# Side-chain replacements in a minibinder against L-threonylcarbamoyladenylate synthase

The target is L-threonylcarbamoyladenylate synthase from a Gemmatimonadota bacterium.

Target sequence: MRMFDARKILAAEFPLSEVIEYIQGGGVIIHPTETVYGLGGVPERHVIDRIVSLKKRTSSKPMLLLIPDRNSAEGLHWTQEASALADAFWPGPLTIVLADIRSHYCSTVRNSKGGVAVRVSPHPLVEILVRELGHPIVSTSANVSGDCPPLEIDKSEGENKSFLEEDIWALDFGRLPYSLPSTVIDCSQGIPKIIREGAIPLSEIARLIPKSMKIHG

Starting binder sequence: MYEKYYAELMQLVEVIKEENPKLYKKFEKANKEEKKIAKKVKGLSEEKKAYLSTMNSFFKILRK

This is the structural model for those sequences.
């Protein structure tokens, strides 16, 4: 694992061009987010397959797209409700699931209902990274196993304990402060459906999308 | 929650102030403009305004 001090990402001596070229060349990174460290890269099949392999889990959970703006979510279907939510809460800890009817993204990114989860992350490192790239990154939590949220880059030695021995790059932002996970709203199936209450309370969602409050109540 | 995101962003500002002073000067100019723009935006918390104006300032100076 090659480590970078990501707090210095805009320092004159930081090798930002090298990091961007690495990611664009299909490299896998550990990077901070507003909640946990993510394991991510370009949203191409060979990179996604490598991320899945690195996780060493049987989970089939879809990955998240971190996007610079909503126009970068090519091929996804925007509803009026999804647009209103993005206007209100992005950049922010809101994940919106949008329909990928034409299968623009890989099946590992798409959930079982054909939806793709997207977010404009409010973390400054993520914002700088995706805007310098000019395209989305796919991301998932940077944990090898267990239930512990990856709030710091795990440097544990030994098999299946961390990514330390892997041929990947890490953007170290230190220990991330505790935060609730993102709120997740599914806008891929007609009426918006709340999947998870997180950092954005349901009362805030209900002010914009009142129909979503009663679906599973 | 935007107070936390703003604090993380200000860590980057402190670094460029010392380790990239040319970029910091450009940031200061952009940030004065973005703060004026943010004051005119309605429906946003003061914490979100501070975060967004600062992030927009970075985006201005990173684009050539």
């Amino acid at each position: 694992m090659r480590m970078f001090d990501a707090r210095k990402i805009l320092a004159a001596e930081f090798p930002l061009s090298e990091v961007i070229e690495y990611i664009q060349g299909g490299g896998v990174i550990i990077h901070p987010t507003e909640t946990v460290y993510g394991l991510g890269g370009v949203p191409e099949r060979h990179v996604i397959d490598r991320i899945v392999s690195l996780k060493k889990r049987t989970s089939s959970k879809p990955m998240l797209l971190l996007i610079p703006d909503r126009n970068s979510a090519e091929g996804l279907h925007w509803t009026q409700e999804a647009s209103a939510l993005a206007d209100a809460f992005w950049p922010g800890p809101l994940t919106i699931v949008l329909a990928d009817i034409r299968s623009h993204y890989c099946s590992t990114v798409r959930n079982s209902k054909g939806g793709v989860a997207v977010r404009v992350s409010p973390h400054p490192l993520v914002e700088i990274l995706v805007r310098e790239l000019g395209h989305p990154i796919v991301s998932t939590s940077a944990n090898v196993s267990g239930d512990c949220p990856p709030l710091e880059i795990d440097k544990s030695e030994g098999e299946n304990k961390s990514f330390l021995e892997e041929d990947i790059w890490a953007l170290d932002f230190g220990r991330l402060p505790y935060s609730l996970p993102s709120t997740v709203i599914d806008c891929s199936q007609g009426i918006p459906k709340i999947i998870r209450e997180g950092a954005i309370p349901l009362s805030e969602i209900a002010r914009l999308i009142p129909k979503s409050m009663k679906i599973h109540g | 929650m935007y107070e936390k995101y703003y604090a993380e962003l200000m860590q980057l500002v402190e670094v460029i102030k010392e380790e990239n002073p040319k970029l910091y000067k450009k940031f200061e100019k952009a940030n004065k403009e973005e703060k004026k723009i943010a004051k005119k935006v309605k429906g946003l918390s003061e914490e979100k305004k501070a975060y967004l104006s600062t992030m927009n300032s970075f985006f201005k100076i990173l684009r050539k």

All structures and binding outcomes described here are computer predictions, not measurements.

Trial 1. Once binder leucine 52 is changed to phenylalanine, the binder is predicted to grip the target about as tightly as the starting design does. Leu52, in helix 3, has no settled partner, whereas the ring reaches target Pro91. The added contact brings no evident benefit, and the starting sequence remains the working design.

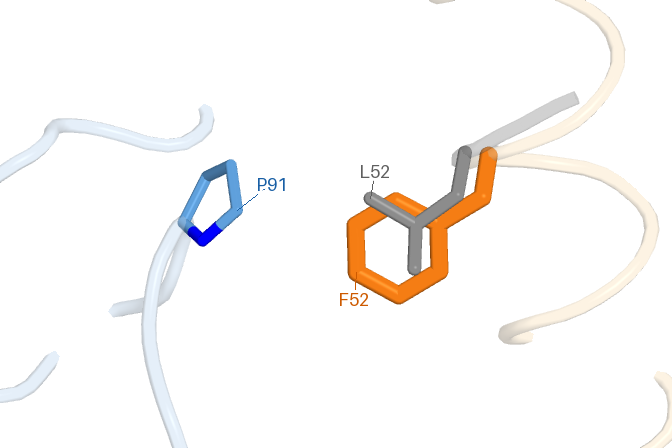
Leucine 52 to phenylalanine beside target Pro91, with the old side chain gray, the new one orange and the target blue. Throughout, dashed lines are the polar contacts of just the one model drawn; the text goes by what most predictions agree on, which may be fewer bonds.

Trial 2. In the leucine 62 to serine variant, predicted binding is about as strong as in the working design. Leu62, in helix 3, rests against target Leu10, while serine only grazes target Glu132. This hydrophobic contact seems dispensable, but the replacement is not kept.

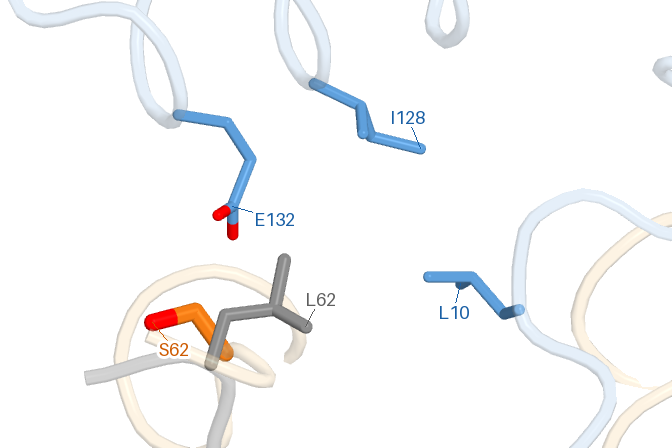
Leucine 62 to serine, with target Leu10, Ile128 and Glu132.

Trial 3. With glutamate 19 changed to valine, the binder is expected to attach less firmly. Glu19, in helix 1, lies against target Lys8 and Ala11, forms a salt bridge with that lysine and shares a backbone hydrogen bond with target Ala12. Valine retains only the Ala11 contact, and binder Asn20 loses packing too. The missing polar links probably explain the decline, and Glu19 stays.

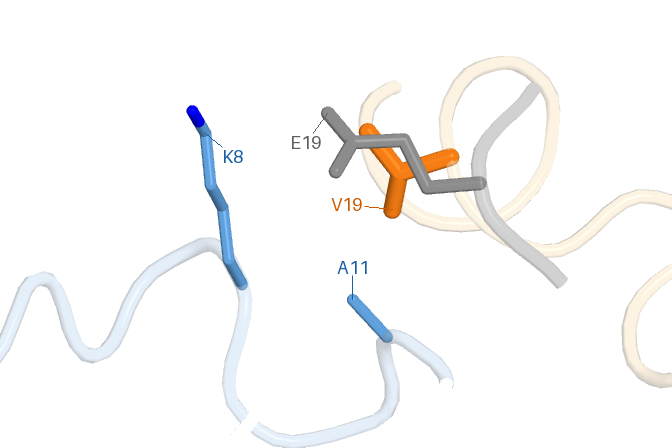
Glutamate 19 to valine, with target Lys8 and Ala11.

Trial 4. Once leucine 62 is changed to glutamate, the modelled grip is looser than that of the working design. The contact with target Leu10 disappears and nothing steady replaces it. Since serine is tolerated here, the likelier cause is the negative charge placed near target Glu132. Leucine is retained.

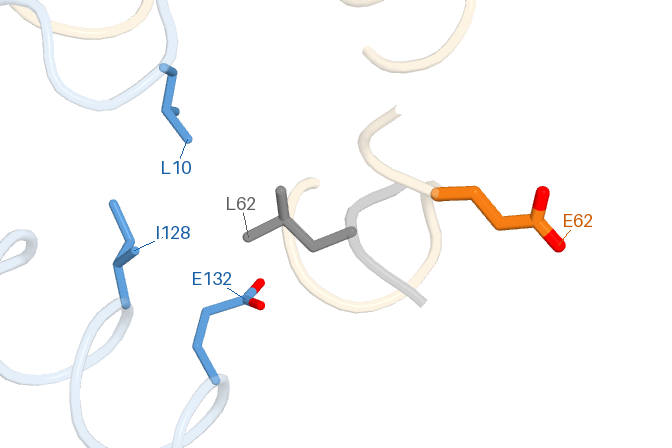
Leucine 62 to glutamate, with target Leu10, Ile128 and Glu132.

Trial 5. In the glutamate 8 to methionine variant, predicted binding is stronger than in the working design. From helix 1, both side chains touch target Pro124 and Phe173, but methionine also reaches His123 and Pro177. A flexible, uncharged chain plausibly suits these rings better than a carboxylate does. Although binder Lys4 loses a hydrogen bond and binder Leu12 some packing, Met8 enters the working design.

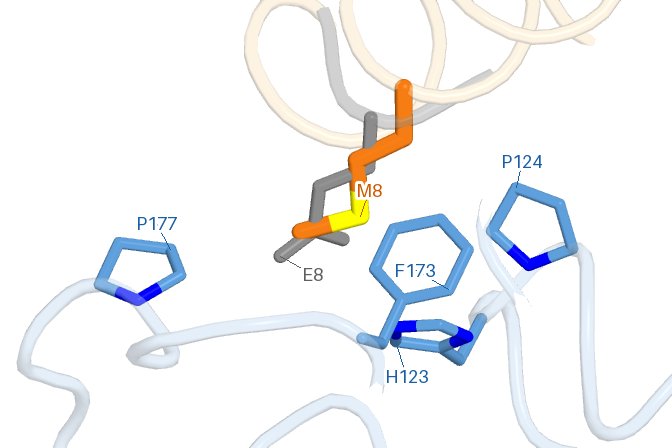
Glutamate 8 to methionine, with target His123, Pro124, Phe173 and Pro177.

Trial 6. With lysine 64 changed to arginine, the binder is expected to attach with roughly equal firmness. Neither side chain engages the target steadily from the binder's C-terminus, and the charge is conserved. Lys64 remains.

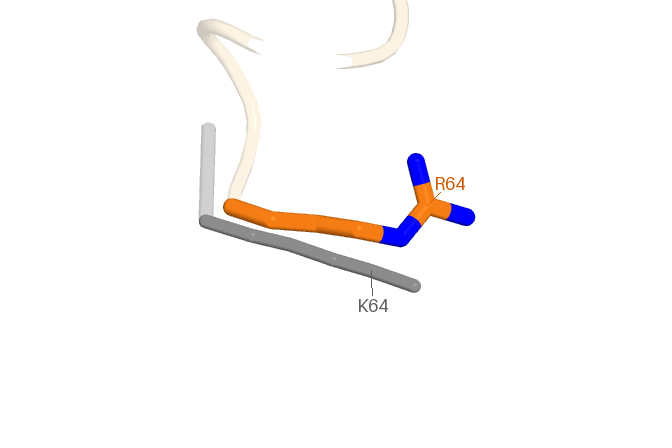
Lysine 64 to arginine, with no target residue near enough to draw.

Trial 7. Once isoleucine 16 is changed to methionine, the binder is predicted to grip more tightly than the working design does. Either residue, in helix 1, meets target Leu10, and in the variant binder Leu12 picks up contact with target Ile9. The unbranched chain may fit this hydrophobic surface more easily, though the contacts alone hardly explain the gain. Met16 is carried forward.

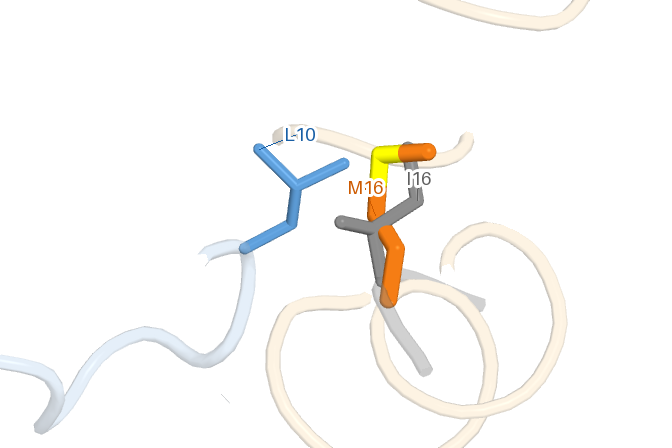
Isoleucine 16 to methionine, with target Leu10.

Trial 8. In the glutamine 11 to glutamate variant, computed binding is about as strong as in the working design. Gln11, in helix 1, has no lasting contact, whereas glutamate forms a salt bridge with target Arg7. The attraction may only repay the cost of drawing water away from the charges. Gln11 stays.

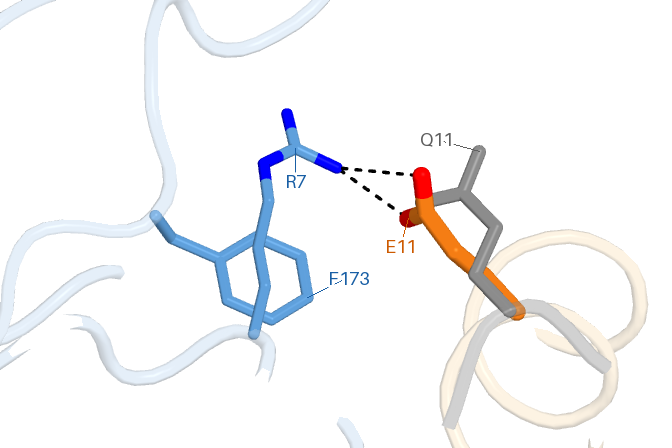
Glutamine 11 to glutamate, with target Arg7 and Phe173.

Trial 9. Carrying lysine 64 to arginine, now alongside Met16, the binder is predicted to attach with much the same firmness. The terminal residue again finds no stable partner on the target, and the working design is unchanged.

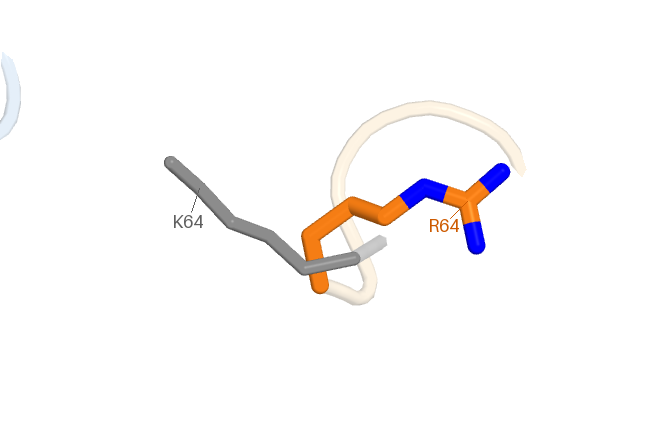
Lysine 64 to arginine, with no target residue within drawing range.

Trial 10. Once phenylalanine 58 is changed to tyrosine, the modelled grip is about as tight as before. The ring, in helix 3, keeps target Leu10, adds Ile128 and forms a hydrogen bond to Glu132. Meanwhile binder Leu62 shifts from target Leu10 to Glu132, so gains and losses may cancel. Tyrosine is not adopted.

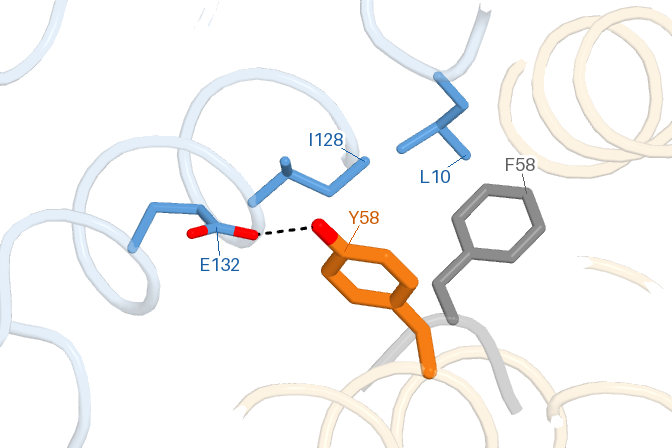
Phenylalanine 58 to tyrosine, with target Leu10, Ile128 and Glu132.

Trial 11. In the asparagine 56 to lysine variant, predicted binding roughly matches that of the working design. This helix 3 position makes no persistent target contact in either form. Binder Phe58 gains contact with target Ile128 to no apparent effect, and Asn56 remains.

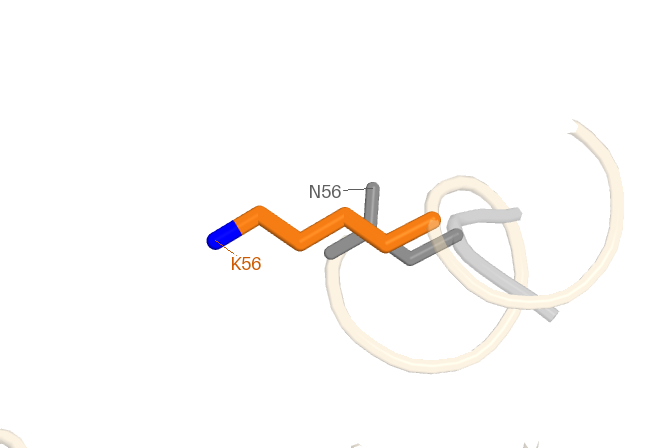
Asparagine 56 to lysine, with no target residue close enough to show.

Trial 12. With asparagine 20 changed to valine, the binder is expected to attach far less firmly. Asn20, in the loop after helix 1, hydrogen-bonds to the backbone of target Leu10 and nestles against Ala11 and Ala12. Valine's side chain cannot form that bond and merely brushes the segment, while binder Val15 and Glu19 also lose their packing against target Ala11. Asn20 appears to anchor its neighbourhood and is retained.

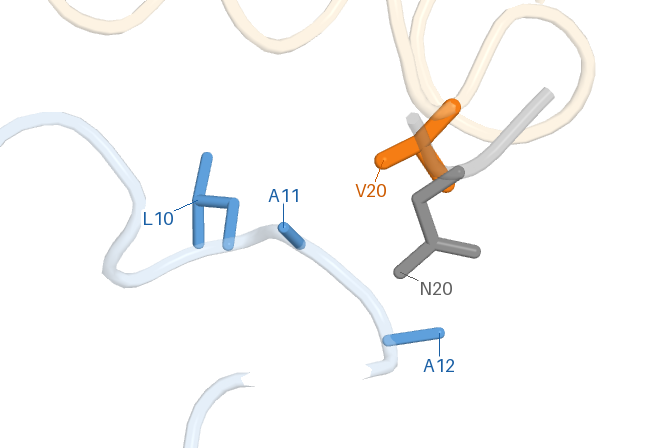
Asparagine 20 to valine, with target Leu10, Ala11 and Ala12.

Trial 13. Once leucine 12 is changed to methionine, the binder is predicted to grip more loosely than the working design does. Leu12, in helix 1, sits against target Arg7, Ile9 and Pro124. Methionine keeps Pro124 and reaches target Phe173 but gives up Arg7 and Ile9, and binder Val15 and Glu19 lose packing along the same target loop. Leucine's branched shape may suit that loop better, and it stays.

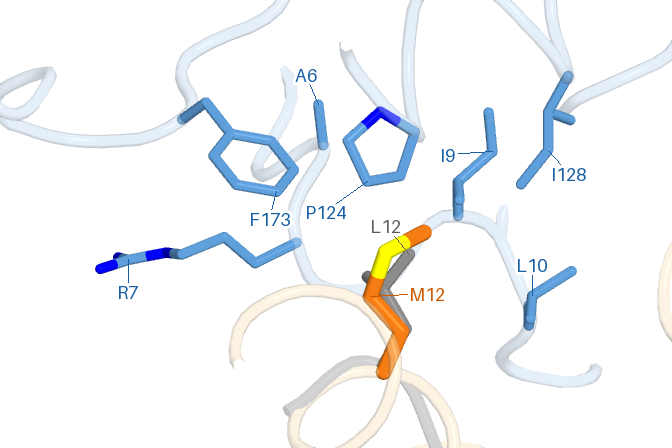
Leucine 12 to methionine, among target residues including Arg7, Ile9, Pro124 and Phe173.

Trial 14. In the leucine 12 to phenylalanine variant, computed binding is weaker than in the working design. The ring keeps leucine's partners and adds target Ile128 and Phe173, while binder Leu62 parts from target Leu10. Wider contact does not ensure a better fit, and the ring may be too bulky here. The replacement is discarded.

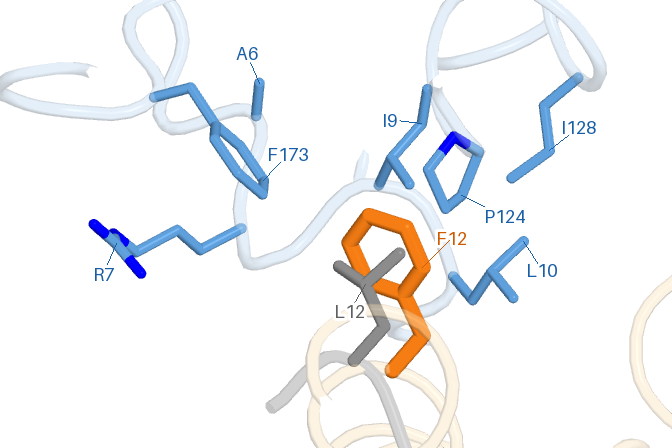
Leucine 12 to phenylalanine, among target residues including Arg7, Ile9, Pro124, Ile128 and Phe173.

Trial 15. With leucine 9 changed to alanine, the binder is expected to attach more firmly. Alanine, in helix 1, touches target Pro124 just as leucine does, while binder Phe58 gains target Ile128 and binder Leu62 gains target Glu132. Removing bulk perhaps lets helix 3 settle closer to the target. Ala9 joins the working design.

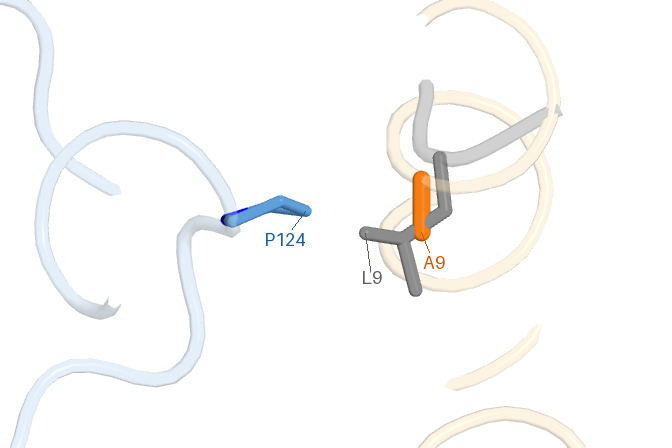
Leucine 9 to alanine, with target Pro124.

Trial 16. Once glutamine 11 is changed to leucine, the predicted grip is about as tight as that of the working design. Gln11 now only skims target Arg7, and leucine finds no regular partner, so little seems to be at stake. Glutamine is kept.

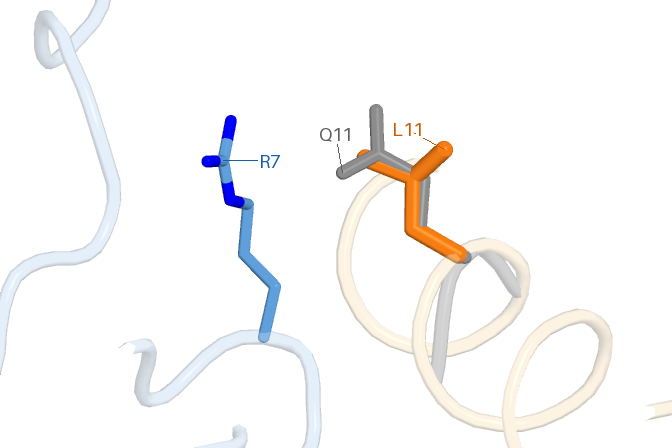
Glutamine 11 to leucine, with target Arg7.

Trial 17. In the leucine 12 to lysine variant, predicted binding is far weaker than in the working design. Leu12 here lies against target Arg7, Ile9 and Phe173, but the variant cannot be placed reliably on the target, so its contacts are unknown. Burying a positive charge among hydrophobic groups and beside an arginine is a plausible cause. Leu12 stays.

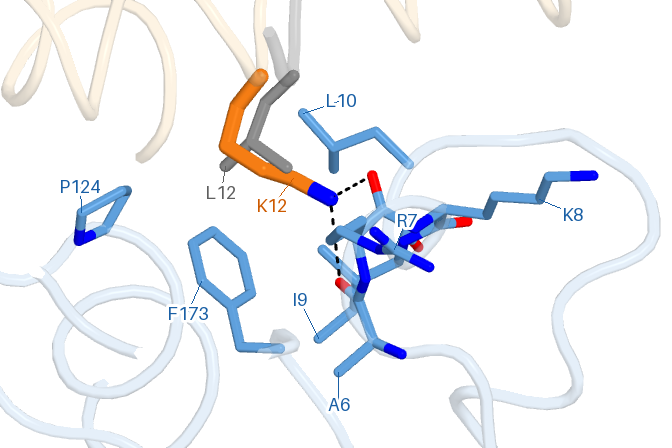
Leucine 12 to lysine, among target residues including Arg7, Lys8, Ile9 and Phe173.

The best design overall combines glutamate 8 to methionine, leucine 9 to alanine and isoleucine 16 to methionine. It is predicted to bind far better than the starting design, and its interface is modelled with confidence.

Final binder sequence: MYEKYYAMAMQLVEVMKEENPKLYKKFEKANKEEKKIAKKVKGLSEEKKAYLSTMNSFFKILRK

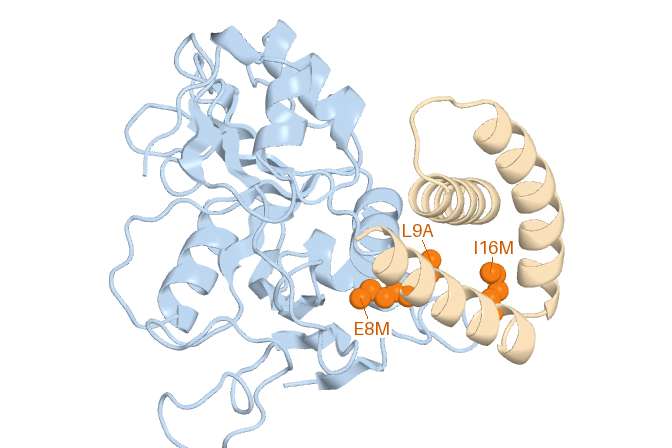
The whole final complex, with the target pale blue, the binder pale orange and the side chains that differ from the start as orange spheres.

The predictions favor a hydrophobic face on binder helix 1 with closely matched side-chain sizes. Methionine suits position 8, against target His123, Pro124, Phe173 and Pro177, and position 16, against target Leu10. Position 9 does better with a small alanine, and position 12 with leucine than with methionine, phenylalanine or especially lysine. Beyond that face, they favor polar anchors on the target's Lys8 to Ala12 loop: binder Glu19 for its salt bridge and, above all, Asn20 for its hydrogen bond to the target backbone.

In the modelled complex, binder helix 3 adds packing through Tyr51, Met55 and Phe59, which are untested, and through Leu52, Phe58 and Leu62, which tolerate some change. The replacements tried at binder positions 11, 56 and 64 make little predicted difference, even where a salt bridge appears. The predictions argue against valine at either polar anchor, added bulk or positive charge at position 12, and negative charge at positions 8 and 62.